Biochemist: The target is proteasome assembly chaperone 3 from birds (Neognathae), and the binder is a nanobody.

Target sequence: MAASPIVPSKRREEAVRGVRTEVVCTAFSNSILVVVTQYGKMGTLVYVDPDTVGDNIGRPSLSTKVLLGKDEPLVHVCAKNLVAFVSQEAGNKPVLLAMALKDKTMEGIQALREVIRSCQVW

Starting nanobody: QGQLVESGGGLVQPGGSLRLSCADAGDHFSLMSMAWYRQAPGKERELVARIAANGRTDYADFVKGRFTISRDNAKSTLYLQMNSLKPEDTAMYYCARSLFYDLGDGVDYWGQGTRVTVSA

This is the structural model for those sequences.
């Protein structure tokens, strides 16, 4: 596509609440790729889109769409809570999220967000 | 179908009380933030109260301590206790759900609403 843009990317591997975790963030011109795995696999692919109108009080809402993998409610909850801040901080860019999580608790998700932040490329 | 169903609305005299309920048929209620909004005829829909997944609450200024939002995660039910009702509180009241566990995100799902009428 584009002839020569630099595509910034950062990777971290660490234990998060005792679970081996790998995160990669890659910035494209129009989107952010985030990979979070606790299984060493890409997992479920979710498109997180900030352009959805779901709020009449002036705050934009995010939509989530499973592109690959099982489409179950917990996937959408995890996806939104993991990367809403990424989309917002990147200037309302969509996020393509690949996730394979062992710890889907609120506390686990909060800890994973800190690892994602350490991989900031936006 | 993962729908939000409100109940408990009705006609009440000024100074009276009502308790609204919202049953959430969806999964993972305990991970989601919930809210009550209202819309009076001819007016914009406005936030009444919000409650995060961890129980933190936030109220619109007009509530002034008269309403209390609460949740029962075991029953997947959201509540609004409304006391000292005024004619200005007459509106359709909507249950709202966000897939975000904390406050400050937009609404992902709306209920059908329950009508509250406060008149002498």
């Amino acid at each position: 596509m584009a002839a020569s843009p630099i595509v910034p990317s950062k990777r971290r591997e660490e234990a998060v609440r005792g679970v081996r975790t790998e995160v990669v963030c890659t910035a494209f011109s129009n989107s952010i790729l985030v990979v979070v795995t606790q299984y060493g696999k890409m997992g479920t692919l979710v498109y997180v889109d900030p352009d959805t109108v779901g709020d009449n009080i002036g705050r934009p809402s995010l939509s989530t769409k499973v592109l690959l993998g099982k489409d179950e409610p917990l996937v959408h909850v995890c996806a939104k809570n993991l990367v809403a801040f990424v989309s917002q901080e990147a200037g309302n860019k969509p996020v393509l999220l690949a996730m394979a999580l062992k710890d889907k608790t609120m506390e686990g998700i909060q800890a994973l967000r800190e690892v994602i932040r350490s991989c900031q490329v936006w | 179908q993962g729908q939000l169903v409100e109940s408990g609305g009705g006609l009440v005299q000024p100074g009276g009380s009502l308790r609204l309920s919202c049953a959430d048929a969806g999964d993972h209620f305990s991970l989601m933030s919930m809210a009550w909004y209202r819309q009076a005829p001819g007016k914009e829909r406005e936030l009444v109260a919000r409650i995060a997944a961890n129980g933190r609450t936030d109220y619109a200024d007009f509530v002034k301590g008269r309403f209390t939002i609460s949740r029962d995660n075991a029953k997947s039910t959201l509540y609004l206790q409304m006391n000292s009702l005024k004619p200005e509180d007459t509106a359709m009241y909507y249950c709202a759900r966000s897939l975000f566990y904390d406050l400050g995100d937009g609404v992902d799902y709306w209920g059908q609403g329950t009508r509250v009428t406060v008149s002498a």

Where is the site?

Structural biologist: It spans the target's helical stretches Pro73 to Ala84 and Met106 to Arg113, plus loop residues between Asp55 and Leu62. Numbering runs sequentially along each chain, without an antibody scheme. All structures and outcomes here are computed predictions, untested by experiment.

Biochemist: What does Leu31→Gln + Ala53→Leu + Asp108→His do to the nanobody?

Structural biologist: Leu31 in CDR1 rests on target Val77, Ala53 in CDR2 grazes target Met106, and Asp108 in CDR3 forms a salt bridge with target Lys80. The mutant ranks far worse than the start, with no reliable pose. Losing both a hydrophobic contact and a charge pair may explain it.

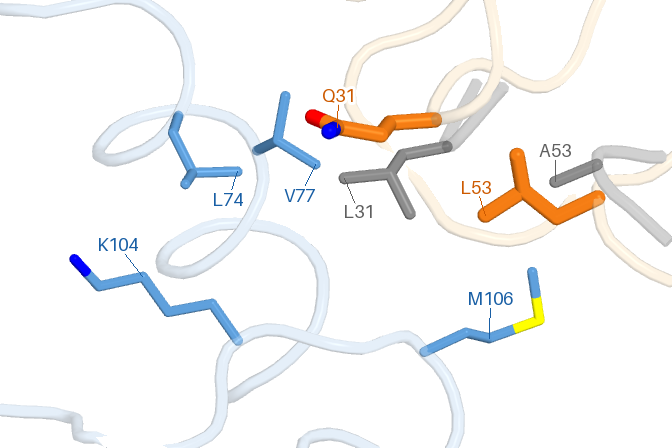
Leu31→Gln + Ala53→Leu overlaid on the starting pose, with old side chains gray, new ones orange, and target residues, including Val77 and Met106, blue. Throughout, dashed lines are the polar contacts of just the one model drawn; the text goes by what most predictions agree on, which may be fewer bonds.

Biochemist: And Tyr101→Leu + Asp105→Glu, in CDR3?

Structural biologist: Tyr101 lies against target Asn81, Met106, Ile109, Gln110 and Arg113, while Asp105 pairs with target Lys80. This ranks lower. Its placement is uncertain, but leucine probably covers less surface than the ring.

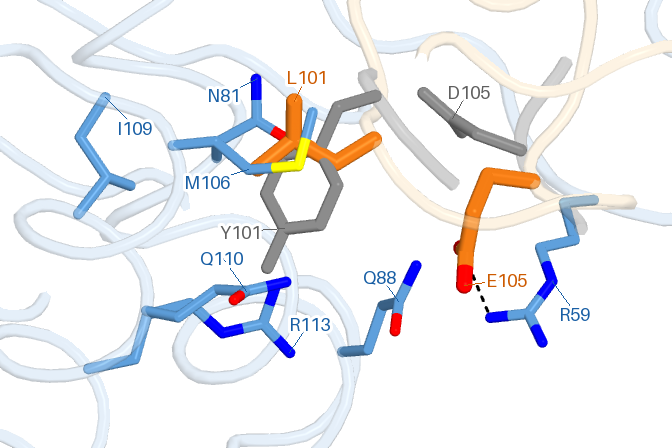
Tyr101→Leu + Asp105→Glu with target Arg59, Asn81, Met106 and Arg113.

Biochemist: What about Ala53→Val + Gly106→Asp?

Structural biologist: Ala53 skims target Met106, and the binder's Gly106, in CDR3, skims target Arg59, Pro60 and Lys80. Predicted affinity is lower, and there is no dependable structure to show why.

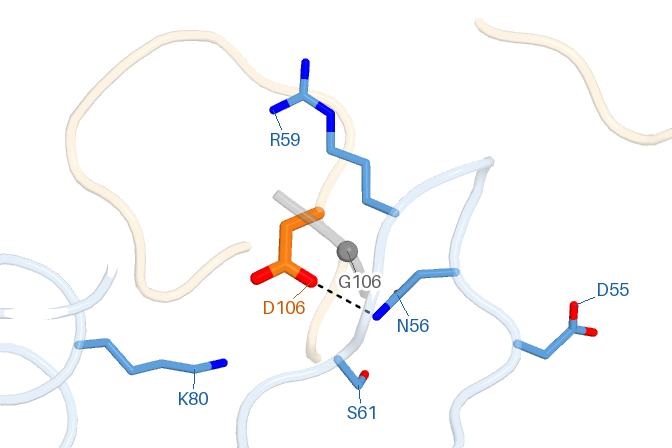
Gly106→Asp near target Asp55, Arg59 and Lys80.

Biochemist: How does Leu31→Ser + Asp105→Glu fare?

Structural biologist: The original residues meet target Val77 and Lys80, respectively. The mutant ranks far lower and cannot be placed confidently. Small, polar serine may give up leucine's packing, though the longer acid could also contribute.

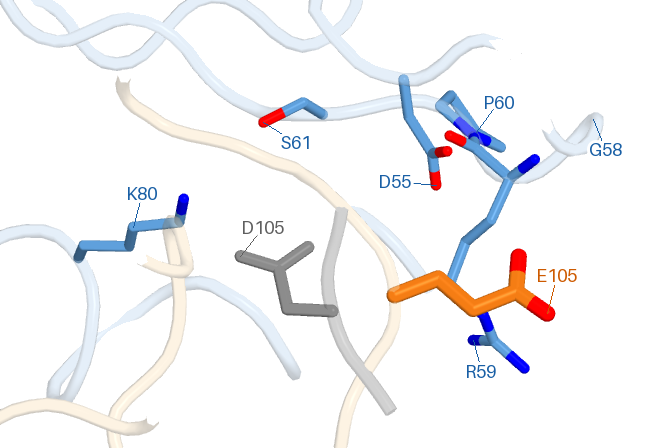
Asp105→Glu overlaid on the starting pose, near target Arg59 and Lys80.

Biochemist: And His28→Ile + Gly104→Asp + Val107→Ser?

Structural biologist: His28 in CDR1 sits against target Pro73 and Leu74, while Gly104 and Val107 in CDR3 brush target Arg59 and Ser61. These mutations are expected to reduce affinity. The pose is unresolved, so disturbed CDR1 packing is only a possibility.

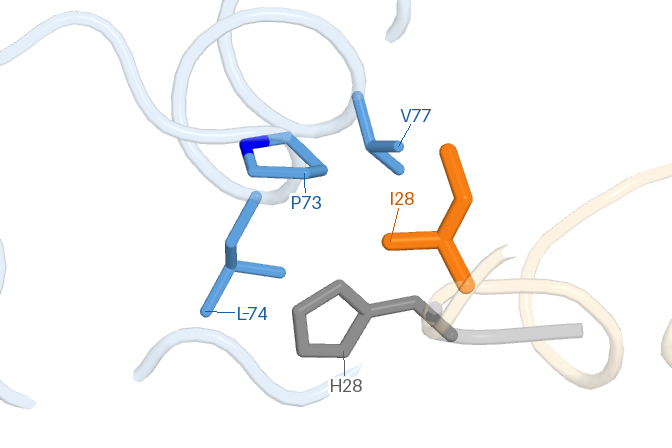
His28→Ile overlaid on the starting pose, beside target Pro73 and Leu74.

Biochemist: What happens with Gly104→Thr + Gly106→Asn?

Structural biologist: Both glycines lightly touch target Arg59, and Gly106 also grazes target Pro60 and Lys80. The mutant ranks higher and becomes the running best. Asn106 hydrogen-bonds to target Ser61, while Thr104 finds no lasting partner. Nearby, Leu99 gains packing against target Lys80, Phe100 shifts from target Asn81 to Ala84, and Asp105 trades its salt bridge for contact with target Arg59. Replacing flexible glycines may settle CDR3 into a better fit.

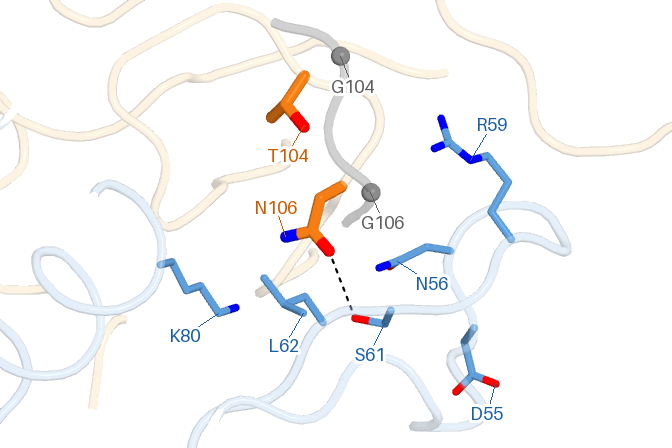
Gly104→Thr + Gly106→Asn with target Arg59, Ser61 and Lys80.

Biochemist: On that background, what about Leu99→Trp?

Structural biologist: Leu99 in CDR3 contacts target Val77 and Lys80, and its backbone hydrogen-bonds to target Asn81. Predicted affinity is higher, so the mutation is kept. Tryptophan preserves those contacts and reaches target Pro73 and His76, while Asn106 gains a hydrogen bond to target Lys80. The broad ring probably helps by covering more of the helix.

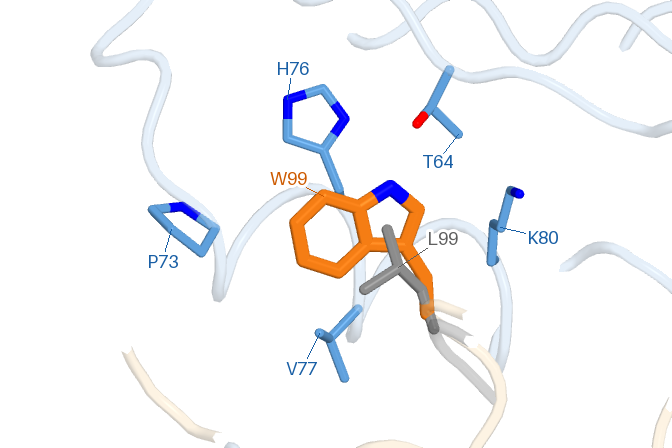
Leu99→Trp beside target Pro73, His76, Val77 and Lys80.

Biochemist: And Phe100→Met + Tyr101→His?

Structural biologist: Phe100 now leans on target Lys80 and Ala84, and Tyr101 on target Val77, Asn81, Met106 and Ile109. The pair ranks better and is carried forward. Met100 adds packing against target Asn81, His101 adds a hydrogen bond to it, and Ala53 settles against target Met106. A closer fit around that asparagine may be responsible, but neither mutation can be credited alone.

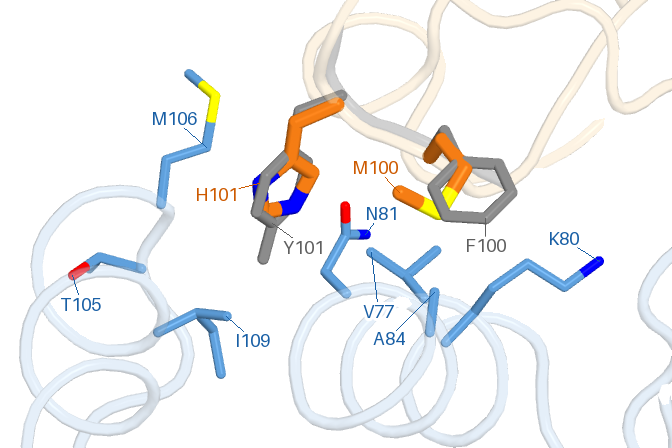
Phe100→Met + Tyr101→His with target Asn81, Ala84 and Met106.

Biochemist: What does Leu31→Trp + Trp99→Gly do?

Structural biologist: Leu31 touches target Val77 and Met106, and Trp99 covers target His76, Val77 and Lys80. This ranks far below the running best, without a trustworthy pose. Glycine removes a packing side chain, and tryptophan may crowd position 31.

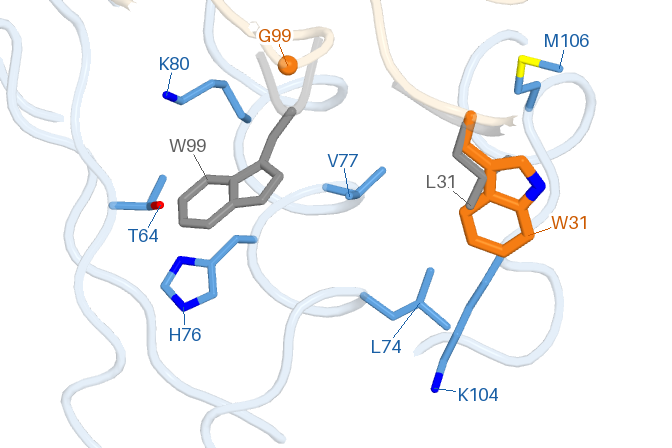
Leu31→Trp + Trp99→Gly overlaid on the earlier pose, near target His76, Val77 and Met106.

Biochemist: And Met100→Tyr alone?

Structural biologist: Met100 lies along target Lys80, Asn81 and Ala84. The mutation is expected to reduce affinity sharply, and no convincing complex emerges. Since phenylalanine fits here in earlier designs, the hydroxyl or the changed neighbors may be the difficulty.

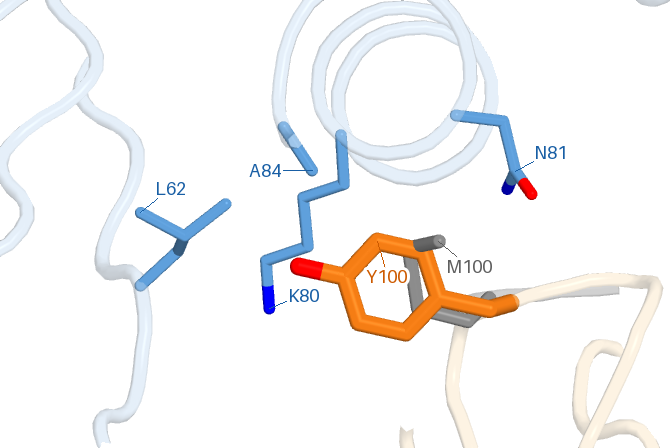
Met100→Tyr beside target Lys80, Asn81 and Ala84.

Biochemist: How about Met32→Arg + Asp108→Glu?

Structural biologist: Met32 in CDR1 touches target Val77, and Asp108 pairs with target Lys80. The mutant ranks much worse. Its geometry is uncertain, but arginine may bring charge against a hydrophobic patch, and glutamate may misalign the salt bridge.

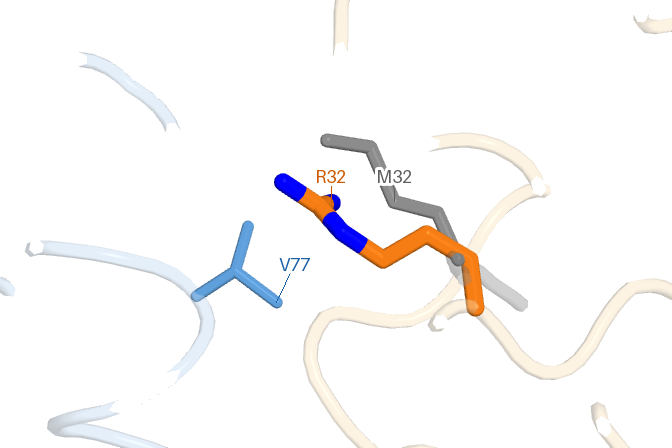
Met32→Arg beside target Val77.

Biochemist: And Trp99→Asp + His101→Met?

Structural biologist: Trp99 spans target His76, Val77 and Lys80, while His101 contacts target Asn81, Met106 and Ile109. Predicted affinity is far lower. Asp99 and Asp102 gain salt bridges to target Lys80 and Arg113, respectively, but packing against target His76 goes. So do histidine's side-chain hydrogen bond and Asn106's bonds to target Lys80 and the Leu62 backbone. The new charge pairs apparently cannot repay those losses.

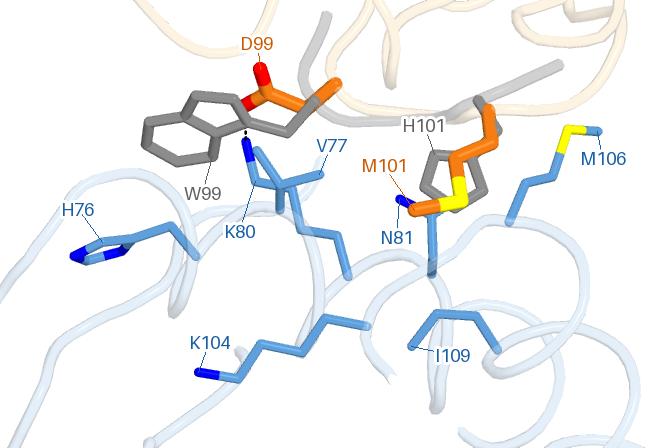
Trp99→Asp + His101→Met with target His76, Lys80 and Asn81.

Biochemist: What about Trp99→Leu + His101→Tyr + Asp102→Glu?

Structural biologist: Trp99 and His101 hold those same helical contacts, and Asp102 has no steady partner. This ranks higher and becomes the running best. Glu102 hydrogen-bonds to target Gln110 and forms a salt bridge with target Arg113. Tyr101 adds target Val77 and Gln110, Leu99 retains target His76 and Lys80, and Asp27 meets target Pro73, although Asn106 loses its bond to target Leu62. The longer acid and larger ring plausibly engage the second helical stretch better, so leucine itself need not be superior to tryptophan.

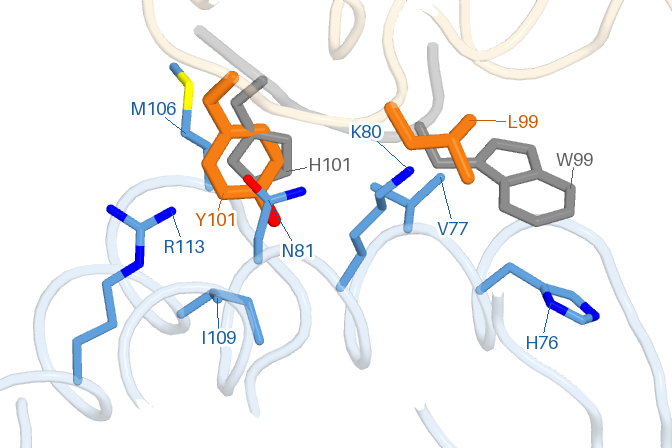
Trp99→Leu + His101→Tyr with target His76, Lys80, Asn81 and Met106.

Biochemist: From there, what does Leu31→Phe do?

Structural biologist: Leu31 bridges target Val77 and Met106. The mutant ranks far lower. Phenylalanine keeps target Val77 but exchanges Met106 for Leu74, and the binder's Tyr101 loses target Gln110. Shape seems to matter here as well as hydrophobicity.

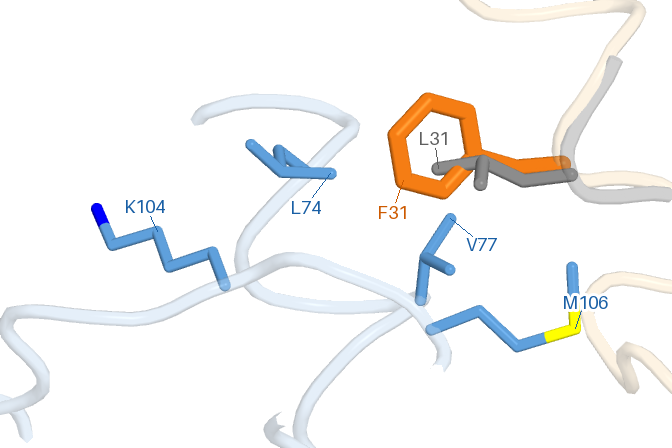
Leu31→Phe among target Leu74, Val77 and Met106.

Biochemist: And Ala53→Val + Tyr101→Trp?

Structural biologist: Both original residues touch target Met106, with Tyr101 also against target Val77, Asn81, Ile109 and Gln110. Predicted affinity is much lower. Val53 keeps its contact, but Trp101 misses target Gln110, and CDR1 loses contacts with target Pro73, Leu74 and Val77. The combined bulk may nudge that loop away.

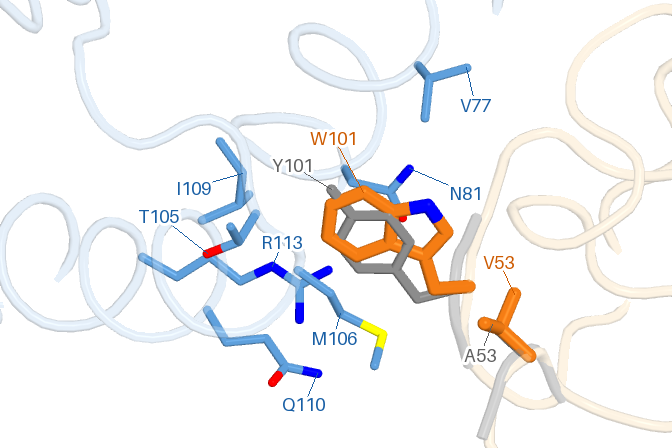
Ala53→Val + Tyr101→Trp with target Val77, Met106 and Gln110.

Biochemist: How does Met100→Asn + Tyr101→Leu + Asn106→Gln fare?

Structural biologist: Met100 and Tyr101 pack around target Asn81, and Asn106 hydrogen-bonds to target Lys80. The combination ranks far worse, with no clear binding arrangement. Reduced packing and a displaced amide are plausible causes.

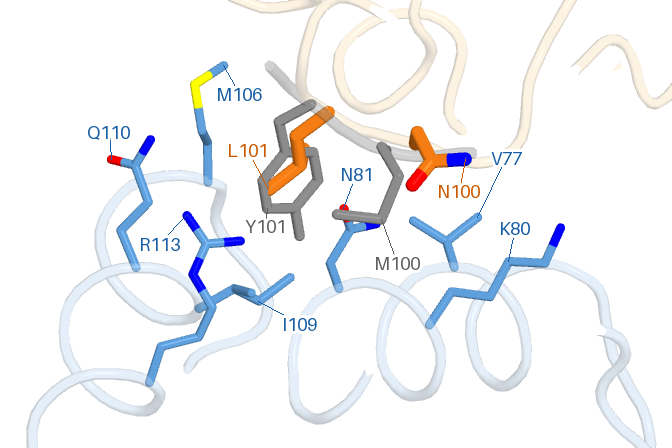
Met100→Asn + Tyr101→Leu near target Lys80, Asn81 and Ile109.

Biochemist: And His28→Tyr + Met100→Tyr + Asn106→Ala?

Structural biologist: His28 contacts target Pro73 and Leu74, Met100 contacts target Lys80, Asn81 and Ala84, and Asn106 bonds to that lysine. These mutations are expected to reduce affinity greatly. Tyr28 keeps both partners, but Tyr100 loses target Asn81, and Ala106 merely grazes target Asn56. Asp27 and Leu99 also lose target Pro73 and His76, respectively. The missing hydrogen bond and looser packing probably both count.

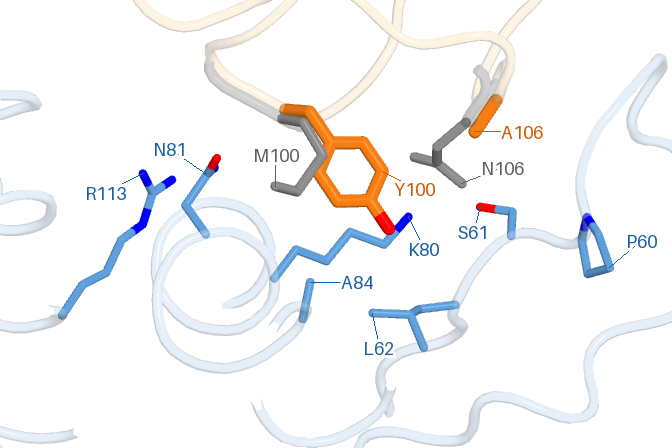
Met100→Tyr + Asn106→Ala with target Ser61, Lys80, Asn81 and Ala84.

Biochemist: What about Leu31→Val + Asn106→Tyr + Asp108→Gln?

Structural biologist: Leu31 rests on target Val77 and Met106. Asn106 and Asp108 both engage target Lys80, and Asp108 also hydrogen-bonds to target Ser61. The mutant ranks much lower and lacks a reliable pose. Valine may fall short, while the other mutations may dismantle the polar network around the lysine.

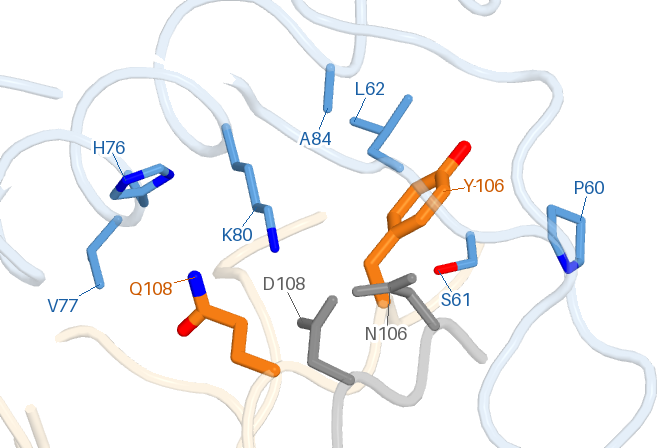
Asn106→Tyr + Asp108→Gln near target Ser61, Leu62 and Lys80.

Biochemist: Which design is best overall?

Structural biologist: The one carrying Phe100→Met + Asp102→Glu + Gly104→Thr + Gly106→Asn, with Leu99 and Tyr101 restored. It ranks far better than the start, and its interface is predicted with confidence.

Final nanobody: QGQLVESGGGLVQPGGSLRLSCADAGDHFSLMSMAWYRQAPGKERELVARIAANGRTDYADFVKGRFTISRDNAKSTLYLQMNSLKPEDTAMYYCARSLMYELTDNVDYWGQGTRVTVSA

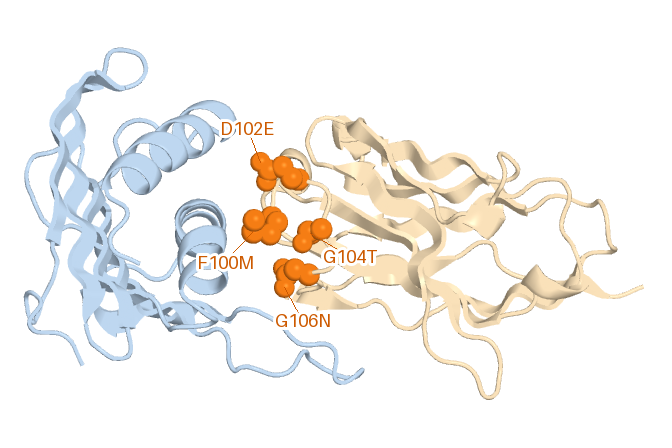
The final complex, with the target pale blue, the binder pale orange, and side chains that differ from the start as orange spheres.

Biochemist: So what does this target want from a binder?

Structural biologist: The predictions favor a CDR3 that packs across the helices, with leucine or tryptophan at 99, flexible methionine at 100, and tyrosine or histidine at 101. The backbones at 99 and 101 hydrogen-bond to target Asn81. Around that core, they favor Glu102 reaching target Gln110 and Arg113, and Asn106 and Asp108 holding target Lys80. His28, Leu31 and a small Ala53 supply the neighboring packing.

They disfavor phenylalanine at 31 and tyrosine at 100, each seen as a single mutation. Combined mutants also suggest avoiding polar residues at 31, glycine or aspartate at 99, extra bulk at 53, leucine or tryptophan at 101, and replacements for Asn106 or Asp108. Added charge pairs appear useful when the packing and hydrogen bonds around them largely survive.